# Tuning a minibinder against an archaeal phosphatase domain

The target is an archaeal protein containing a phosphotyrosine protein phosphatase I domain: MKKRKKVLCVCAQGLNRSRYMAKYLKNKGYNTQYGGATIEAPNPIYQKNIEWADVIVVVRKRLVPIMRERFNIKRKKLIVLDVSDSPLTLFLENRKLHFLDYIHFQEKWTYPQLRKAIENYLPL

The starting design is an 83-residue minibinder: GLKERLLKFLEEVKEAAKKNDGKVYFAYFKDSSGEVLIKVFIETKSQAKRVEKVIEKVKKKDFKSDDELLKFVMKELDEAMEV

This is the structural model for those sequences.
Amino acid sequence: MKKRKKVLCVCAQGLNRSRYMAKYLKNKGYNTQYGGATIEAPNPIYQKNIEWADVIVVVRKRLVPIMRERFNIKRKKLIVLDVSDSPLTLFLENRKLHFLDYIHFQEKWTYPQLRKAIENYLPL
Amino acid sequence: GLKERLLKFLEEVKEAAKKNDGKVYFAYFKDSSGEVLIKVFIETKSQAKRVEKVIEKVKKKDFKSDDELLKFVMKELDEAMEV
């Protein structure tokens, strides 16, 4: 049997973007874990998650220096995306989208952006 | 001026979040013509707490222009609302 590549997905709090990305990549046949990079994250990553991974997918560029400060990433393959799940970011980029509820915004904008962003790196 | 109006808005968002289990769905800060300048959305108590920290940062900082103030507030709120 072919061994599944181990992918760690990382967002800020471990509650939304990294969870979705891990689910998406799991459905594509990868072995996935997910969590948050920030100190007070409700669902944090740990050093052992970093060490477990063959590939680390970071969904937001600002998190990279935070991760390098807190963890020993060594020479792990790091795929860096820049997808926000904040409605303010979308508002600043596209003022036509003013009135989506939170869940609708995630499903209609954030999750498609995550899929689009990772597509250029497939296969991992 | 603008700093005082922004702080009043953010304090109102904070109080609304306290009353609604940490949630505020699409609060808008508008200019004098009614144009929306800032759109705030808070889903969790953790995000509400981070917005409180933005209020304190704005209180402590001097800004050279309204543009500098707006850019600072928008960046800080964007990061505060991300999960």
């Amino acid at each position: 049997m072919k061994k599944r590549k181990k992918v760690l997905c990382v967002c800020a709090q471990g509650l939304n973007r990294s969870r979705y990305m891990a689910k998406y990549l799991k459905n594509k046949g990868y072995n996935t874990q997910y969590g948050g990079a920030t100190i007070e994250a409700p669902n944090p990553i740990y050093q052992k998650n970093i060490e477990w991974a063959d590939v680390i997918v970071v969904v937001r560029k600002r998190l990279v220096p935070i991760m390098r400060e807190r963890f020993n990433i060594k020479r792990k393959k790091l795929i860096v995306l820049d997808v926000s799940d904040s409605p303010l970011t979308l508002f600043l980029e596209n003022r036509k989208l003013h009135f989506l509820d939170y869940i609708h915004f995630q499903e209609k904008w954030t999750y498609p952006q995550l899929r689009k962003a990772i597509e250029n790196y497939l296969p991992l | 001026g603008l700093k005082e109006r922004l702080l009043k808005f953010l304090e109102e968002v904070k109080e609304a979040a306290k009353k609604n289990d940490g949630k505020v769905y699409f609060a808008y800060f508008k200019d004098s013509s009614g144009e929306v300048l800032i759109k705030v959305f808070i889903e969790t108590k953790s995000q509400a707490k981070r917005v409180e920290k933005v209020i304190e940062k704005v209180k402590k900082k001097d800004f050279k222009s309204d543009d500098e103030l707006l850019k600072f507030v928008m960046k800080e709120l964007d990061e505060a609302m991300e999960v």

The site is built largely from target loops. On one side, the target's Arg60 and Arg62 meet the binder's acidic tail end, which reaches toward target Gln13. On the other, the target's Pro87, Phe91 and Tyr102 face the binder's second strand.

Every structure and binding outcome here is a prediction from a modeled interface, not a measurement. Each trial swaps binder residues in the baseline, the best design so far.

## 1. Positions 26, 41 and 78

Problem: Are Phe26 to Ser, Phe41 to Tyr and Asp78 to Lys worth keeping?

Solution: No, predicted binding declines. In the baseline, Phe26 rests on target Asp101, Phe41 on target Pro87 and Tyr102, and Asp78 pairs with target Arg60. The variant has no reliable placement, and this trial cannot separate the swaps.

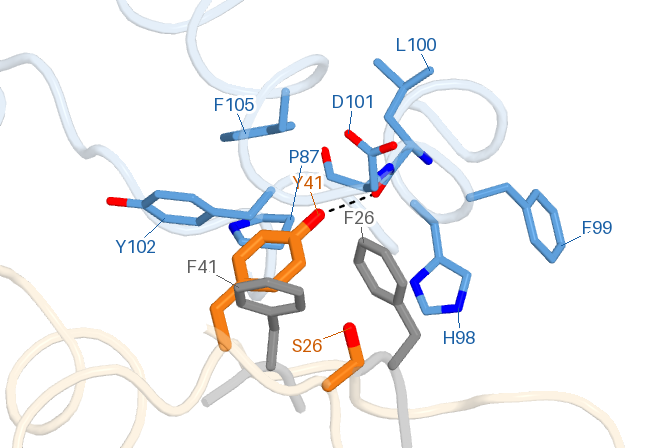
Phe41 to Tyr and Phe26 to Ser near target Pro87, Asp101 and Tyr102, with old side chains gray, new ones orange and target residues blue. Here and below, any dashes link polar atoms that lie close in one sampled model; the text goes by what most predictions agree on, which may be fewer bonds.

## 2. Positions 13, 26 and 83

Problem: Do Val13 to Ile, Phe26 to Glu and Val83 to Gln weaken binding?

Solution: No, they are predicted to strengthen it, and become the baseline. At the binder's tip, Gln83 extends the backbone hydrogen bonding from target Gln13 to Gly14 and Leu15. Glu26 only grazes the target, and Ile13 makes no lasting contact. Binder Lys49 and Arg50 also reach target Glu40 and Gln13. A better-seated tip may help, but no swap is isolated.

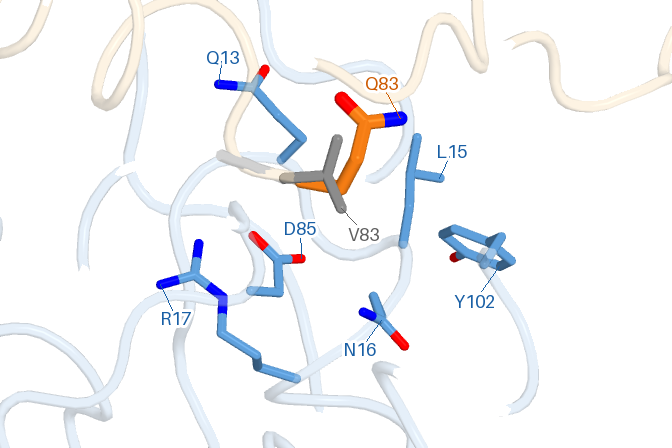
Val83 to Gln beside target Gln13, Leu15 and Asp85.

## 3. Position 41

Problem: Is binding stronger or weaker with Phe41 to Ser?

Solution: Weaker, in the model. From the second strand, Phe41 nestles among target Pro87, Asp101, Tyr102 and Phe105. Serine holds none of these contacts, probably because it is too small and polar for this largely greasy patch.

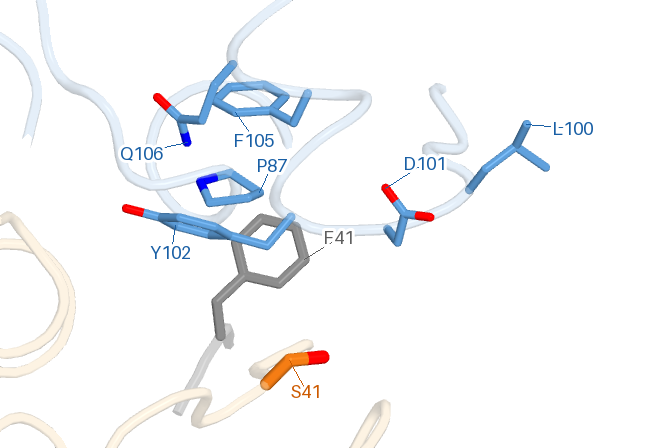
Phe41 to Ser facing target Pro87, Tyr102 and Phe105.

## 4. Position 82

Problem: Would Glu82 to Arg be a gain or a loss?

Solution: A large predicted loss. Glu82, in the tail, forms salt bridges with target Arg17, Arg60 and Arg62. Another arginine would likely repel that cluster, and the variant cannot be docked with confidence.

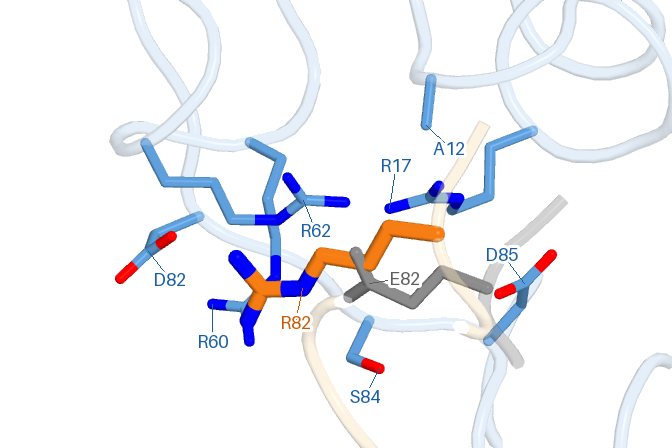
Glu82 to Arg, laid onto the baseline pose, near target Arg17, Arg60 and Arg62.

## 5. Position 78

Problem: Is Asp78 to Lys enhancing, neutral or detrimental?

Solution: Strongly detrimental to computed affinity. From the third helix, Asp78 pairs with target Arg60 and hydrogen-bonds to target Ser84 and Ser86. Lysine reverses the charge and cannot accept those bonds, which may explain why no convincing complex emerges.

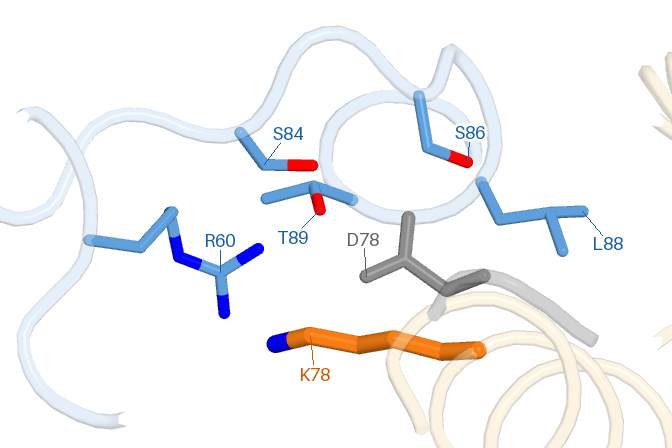
Asp78 to Lys beside target Arg60, Ser84 and Ser86.

## 6. Position 46

Problem: Would Ser46 to Val be worth adopting?

Solution: No, predicted binding falls sharply, and the binder's placement becomes uncertain. Ser46, in the second helix, only brushes target Pro42, so its contacts do not explain the drop.

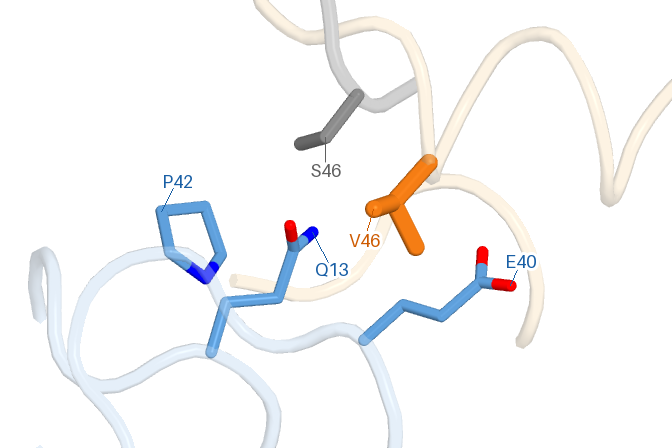
Ser46 to Val near target Gln13, Glu40 and Pro42.

## 7. Positions 24, 78 and 83

Problem: Do Val24 to Pro, Asp78 to Lys and Gln83 to Val weaken binding?

Solution: Yes, greatly, and the model finds no dependable fit. The swaps touch Val24's contact with target Tyr102, Asp78's salt bridge and the tip's backbone bonding. Lys78 is very costly alone, so it could suffice here.

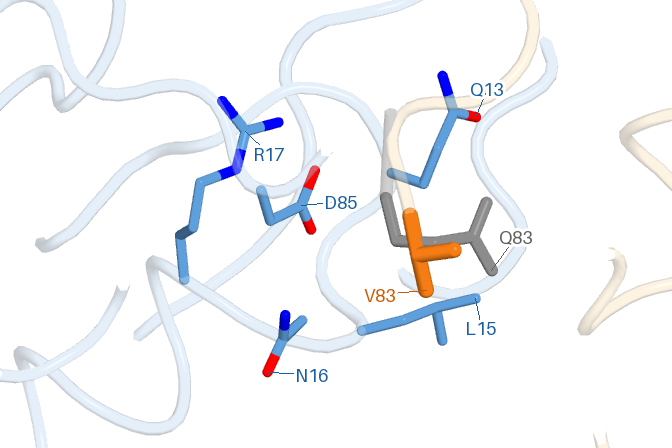
Gln83 to Val, laid onto the baseline pose, near target Gln13, Leu15 and Asp85.

## 8. Positions 26, 46, 74 and 78

Problem: Is binding stronger or weaker with Glu26 to Val, Ser46 to Ala, Met74 to Lys and Asp78 to Lys?

Solution: Much weaker by prediction, with no trustworthy pose. In the baseline, Glu26 and Ser46 skim the target, while Met74 leans on target Leu88. The charge reversal at 78 is again the likeliest cause.

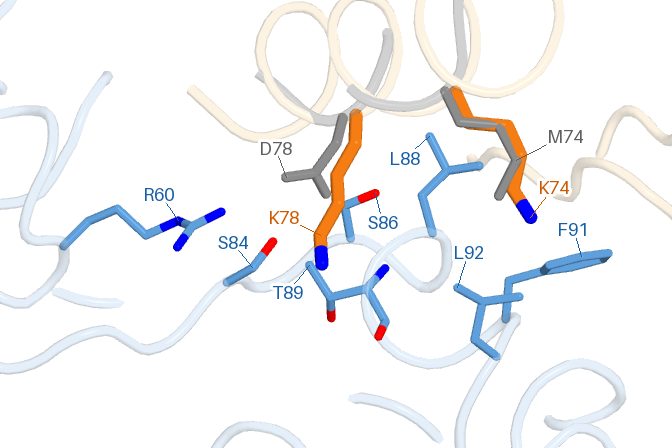
Asp78 to Lys and Met74 to Lys, laid onto the baseline pose, near target Arg60, Leu88 and Phe91.

## 9. Position 41

Problem: Would Phe41 to Asn be a gain or a loss?

Solution: A large modeled loss. Asparagine gives up the ring's contacts, and binder Val24 and Ile38 lose target Tyr102 and Leu88, as they do with serine. The ring appears to hold the surrounding surface in place.

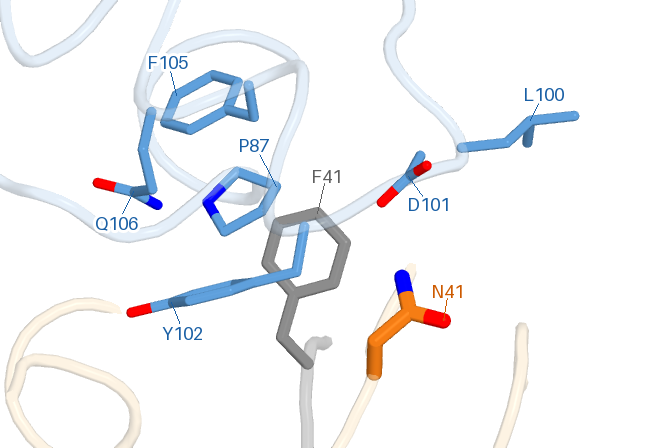
Phe41 to Asn facing target Pro87, Tyr102 and Phe105.

## 10. Position 74

Problem: Is Met74 to Arg enhancing, neutral or detrimental?

Solution: Enhancing for predicted affinity, so Arg74 joins the baseline. Methionine in this third-helix position lies against target Leu88, whereas arginine only skims target Leu88 and Phe91. These contacts do not account for the gain.

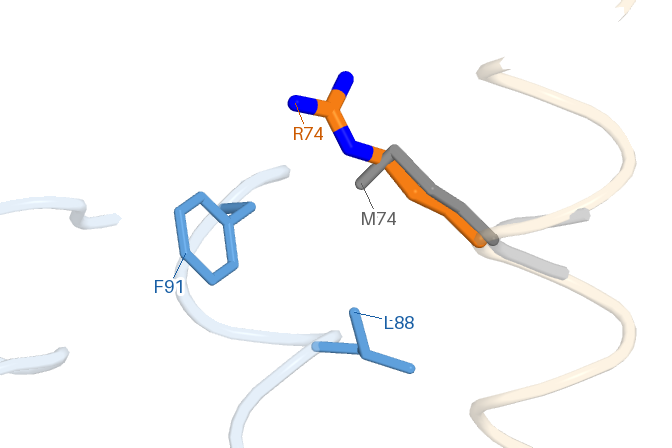
Met74 to Arg beside target Leu88 and Phe91.

## 11. Positions 41, 46 and 78

Problem: Are Phe41 to Tyr, Ser46 to Val and Asp78 to Lys worth keeping?

Solution: No, computed binding drops steeply, leaving no credible pose. Lys78 removes the acid facing target Arg60, and both it and Val46 have already hurt separately. Whether the patch around Phe41 accepts tyrosine's hydroxyl remains open.

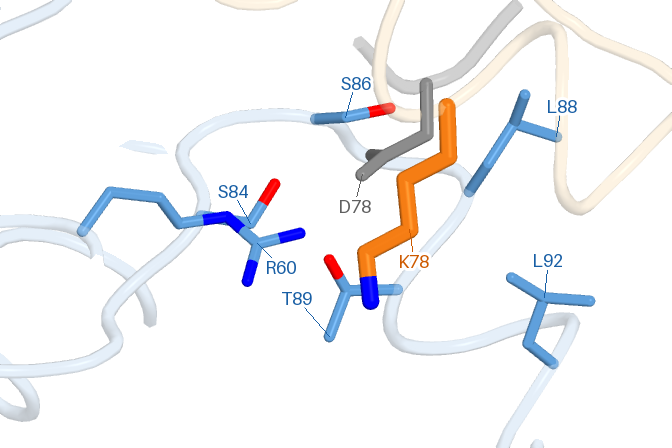
Asp78 to Lys near target Arg60, Ser84 and Ser86.

## 12. Position 24

Problem: Does Val24 to Pro weaken binding?

Solution: Yes, it is predicted to. Both residues lie against target Tyr102, so the contacts offer no explanation. Proline's constrained backbone may suit this binder loop less well.

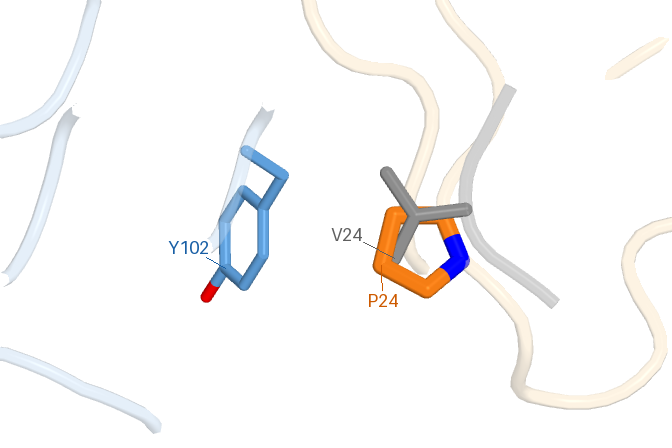
Val24 to Pro beside target Tyr102.

## 13. Positions 26, 37, 39 and 41

Problem: Is binding stronger or weaker with Glu26 to Arg, Leu37 to Phe, Lys39 to Met and Phe41 to Asn?

Solution: Far weaker, as modeled. Among these strand residues, Arg26 gains target Phe99, and Phe37, like leucine, hardly reaches target Phe91. Met39 cannot make lysine's hydrogen bonds to the target backbone at His98 and Leu100. Asn41 again vacates the aromatic patch, which could alone explain the result.

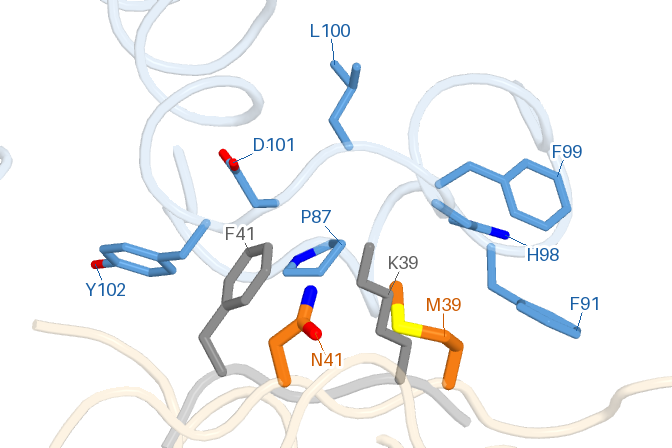
Lys39 to Met and Phe41 to Asn near target Phe91, His98 and Tyr102.

## 14. Positions 26, 38, 43 and 78

Problem: Would Glu26 to Asp, Ile38 to Phe, Glu43 to Ser and Asp78 to Glu be a gain or a loss?

Solution: A predicted loss. Asp26 stays peripheral and Phe38 keeps target Leu88, but Ser43 loses target Tyr102. The longer Glu78 retains target Arg60 and Ser84 while dropping the bond to target Ser86. Either lost contact might contribute.

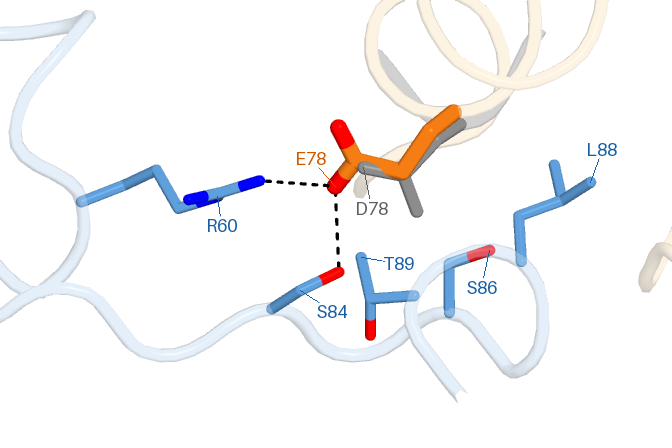
Asp78 to Glu beside target Arg60, Ser84 and Ser86.

## 15. Position 83

Problem: Is Gln83 to Val enhancing, neutral or detrimental?

Solution: Highly detrimental to predicted affinity. The tip keeps its backbone bonds to target Gln13 and Asp85 but loses those to target Gly14 and Leu15. In this baseline, the side chain seems to matter through how it seats the backbone.

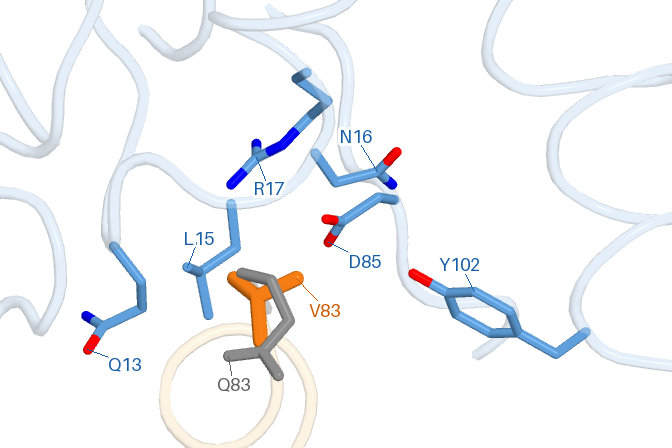
Gln83 to Val near target Gln13, Leu15 and Asp85.

## 16. Position 43

Problem: Would Glu43 to Gln be worth adopting?

Solution: Not especially; predicted binding barely changes, and the baseline stands. This loop residue still rests on target Tyr102, though without its hydrogen bond. The negative charge looks dispensable.

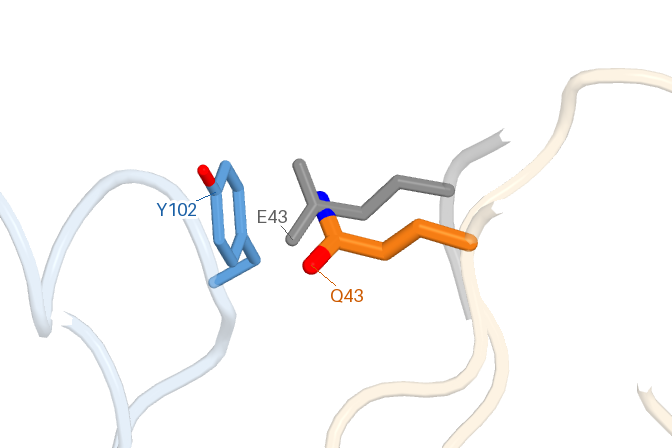
Glu43 to Gln beside target Tyr102.

## 17. Position 44

Problem: Does Thr44 to Phe weaken binding?

Solution: Yes, severely in the model. Thr44 sits in a loop, just touching target Leu15. Phenylalanine finds no stable partner and the binder shifts, pulling its Val24 and Ile38 off target Tyr102 and Leu88. The ring may be too bulky for the earlier arrangement.

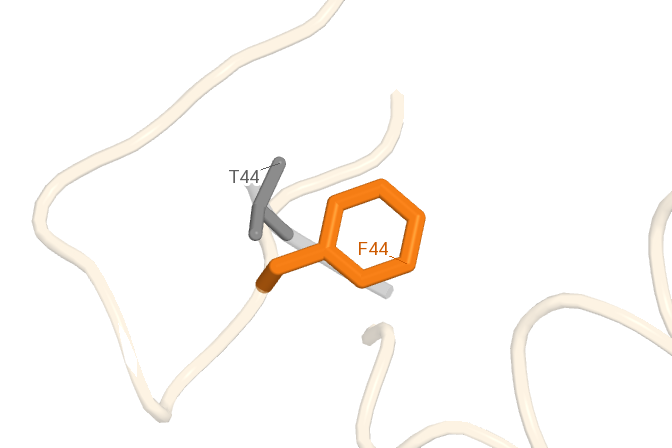
Thr44 to Phe, with the old binder laid onto the new pose and no target residue close enough to draw.

## 18. Positions 39, 43, 46 and 83

Problem: Is binding stronger or weaker with Lys39 to Pro, Glu43 to Gln, Ser46 to Val and Gln83 to Val?

Solution: Stronger by prediction, and all four enter the baseline. Pro39 trades lysine's hydrogen bonds for packing against target Leu88 and His98, while Gln43 bonds to target Tyr102. Val46 now meets target Gln13 and Glu40, and Val83 keeps the backbone bonds to target Gln13, Gly14 and Leu15.

Each valine is very costly alone, so context matters. Pro39 may reseat the binder to accommodate them, but it is not tested separately.

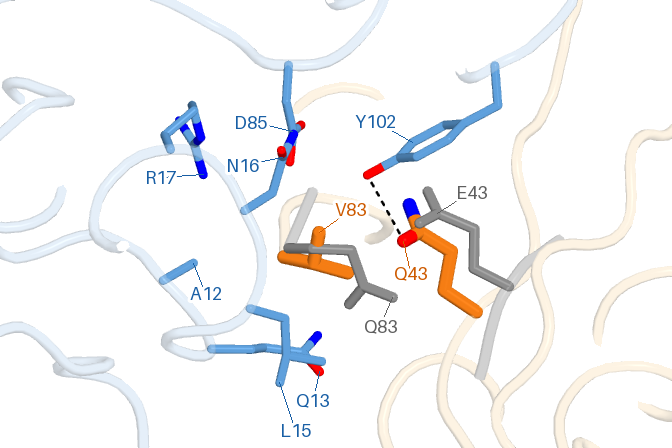
Gln83 to Val and Glu43 to Gln near target Gln13, Leu15 and Tyr102.

## 19. Positions 26, 35, 74 and 78

Problem: Would Glu26 to Phe, Glu35 to Phe, Arg74 to Gly and Asp78 to Glu be a gain or a loss?

Solution: A large computed loss. Phe26 removes a like-charge pairing with target Asp101 but loses a bond to target Tyr102's backbone. Phe35 forfeits a loop salt bridge to target Arg95. Gly74 gives up most packing on target Leu88 and Phe91, and Glu78 loses the bonds to target Ser84 and Ser86. The cost may well be shared.

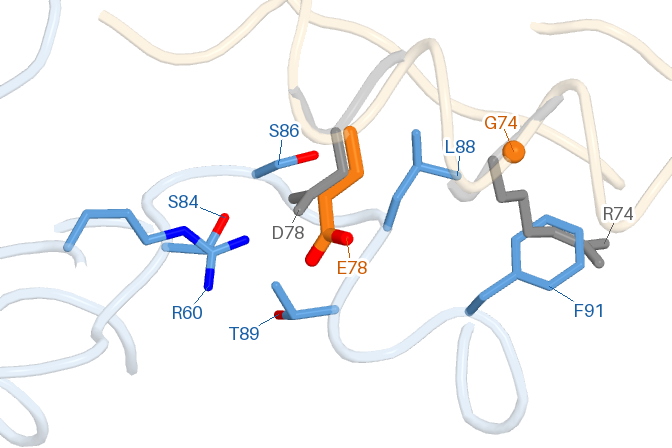
Asp78 to Glu and Arg74 to Gly near target Arg60, Leu88 and Phe91.

## What this target wants

The best design comes from trial 18 and is predicted to bind far better than the start. It carries Val13 to Ile, Phe26 to Glu, Lys39 to Pro, Glu43 to Gln, Ser46 to Val and Met74 to Arg.

Its sequence is: GLKERLLKFLEEIKEAAKKNDGKVYEAYFKDSSGEVLIPVFIQTKVQAKRVEKVIEKVKKKDFKSDDELLKFVRKELDEAMEV

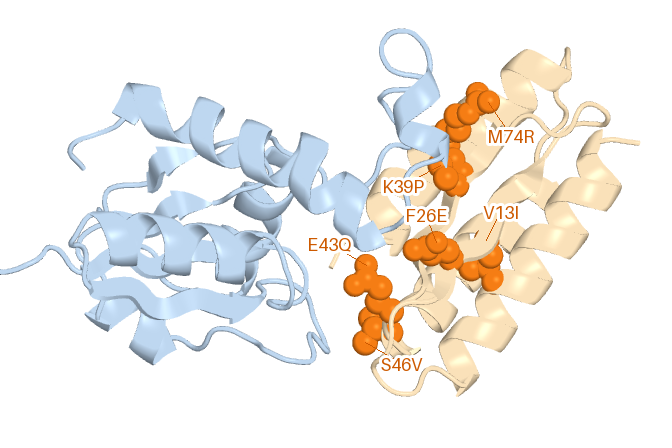
The final complex, with the target pale blue, the binder pale orange and side chains that differ from the start as orange spheres.

The predictions favor acids at binder positions 78 and 82, facing the target's arginines, and phenylalanine at 41 against target Pro87, Tyr102 and Phe105. They also favor a tip whose backbone bonds to target Gln13 through Leu15, which glutamine or valine at 83 can provide, depending on the rest of the binder. Arginine is preferred to methionine at 74, and either glutamate or glutamine serves at 43.

They disfavor positive charge at 78 or 82, small polar residues at 41, phenylalanine at 44 and proline at 24. The swaps to valine at 46 and 83 are favored together with Pro39 and Gln43, but not singly.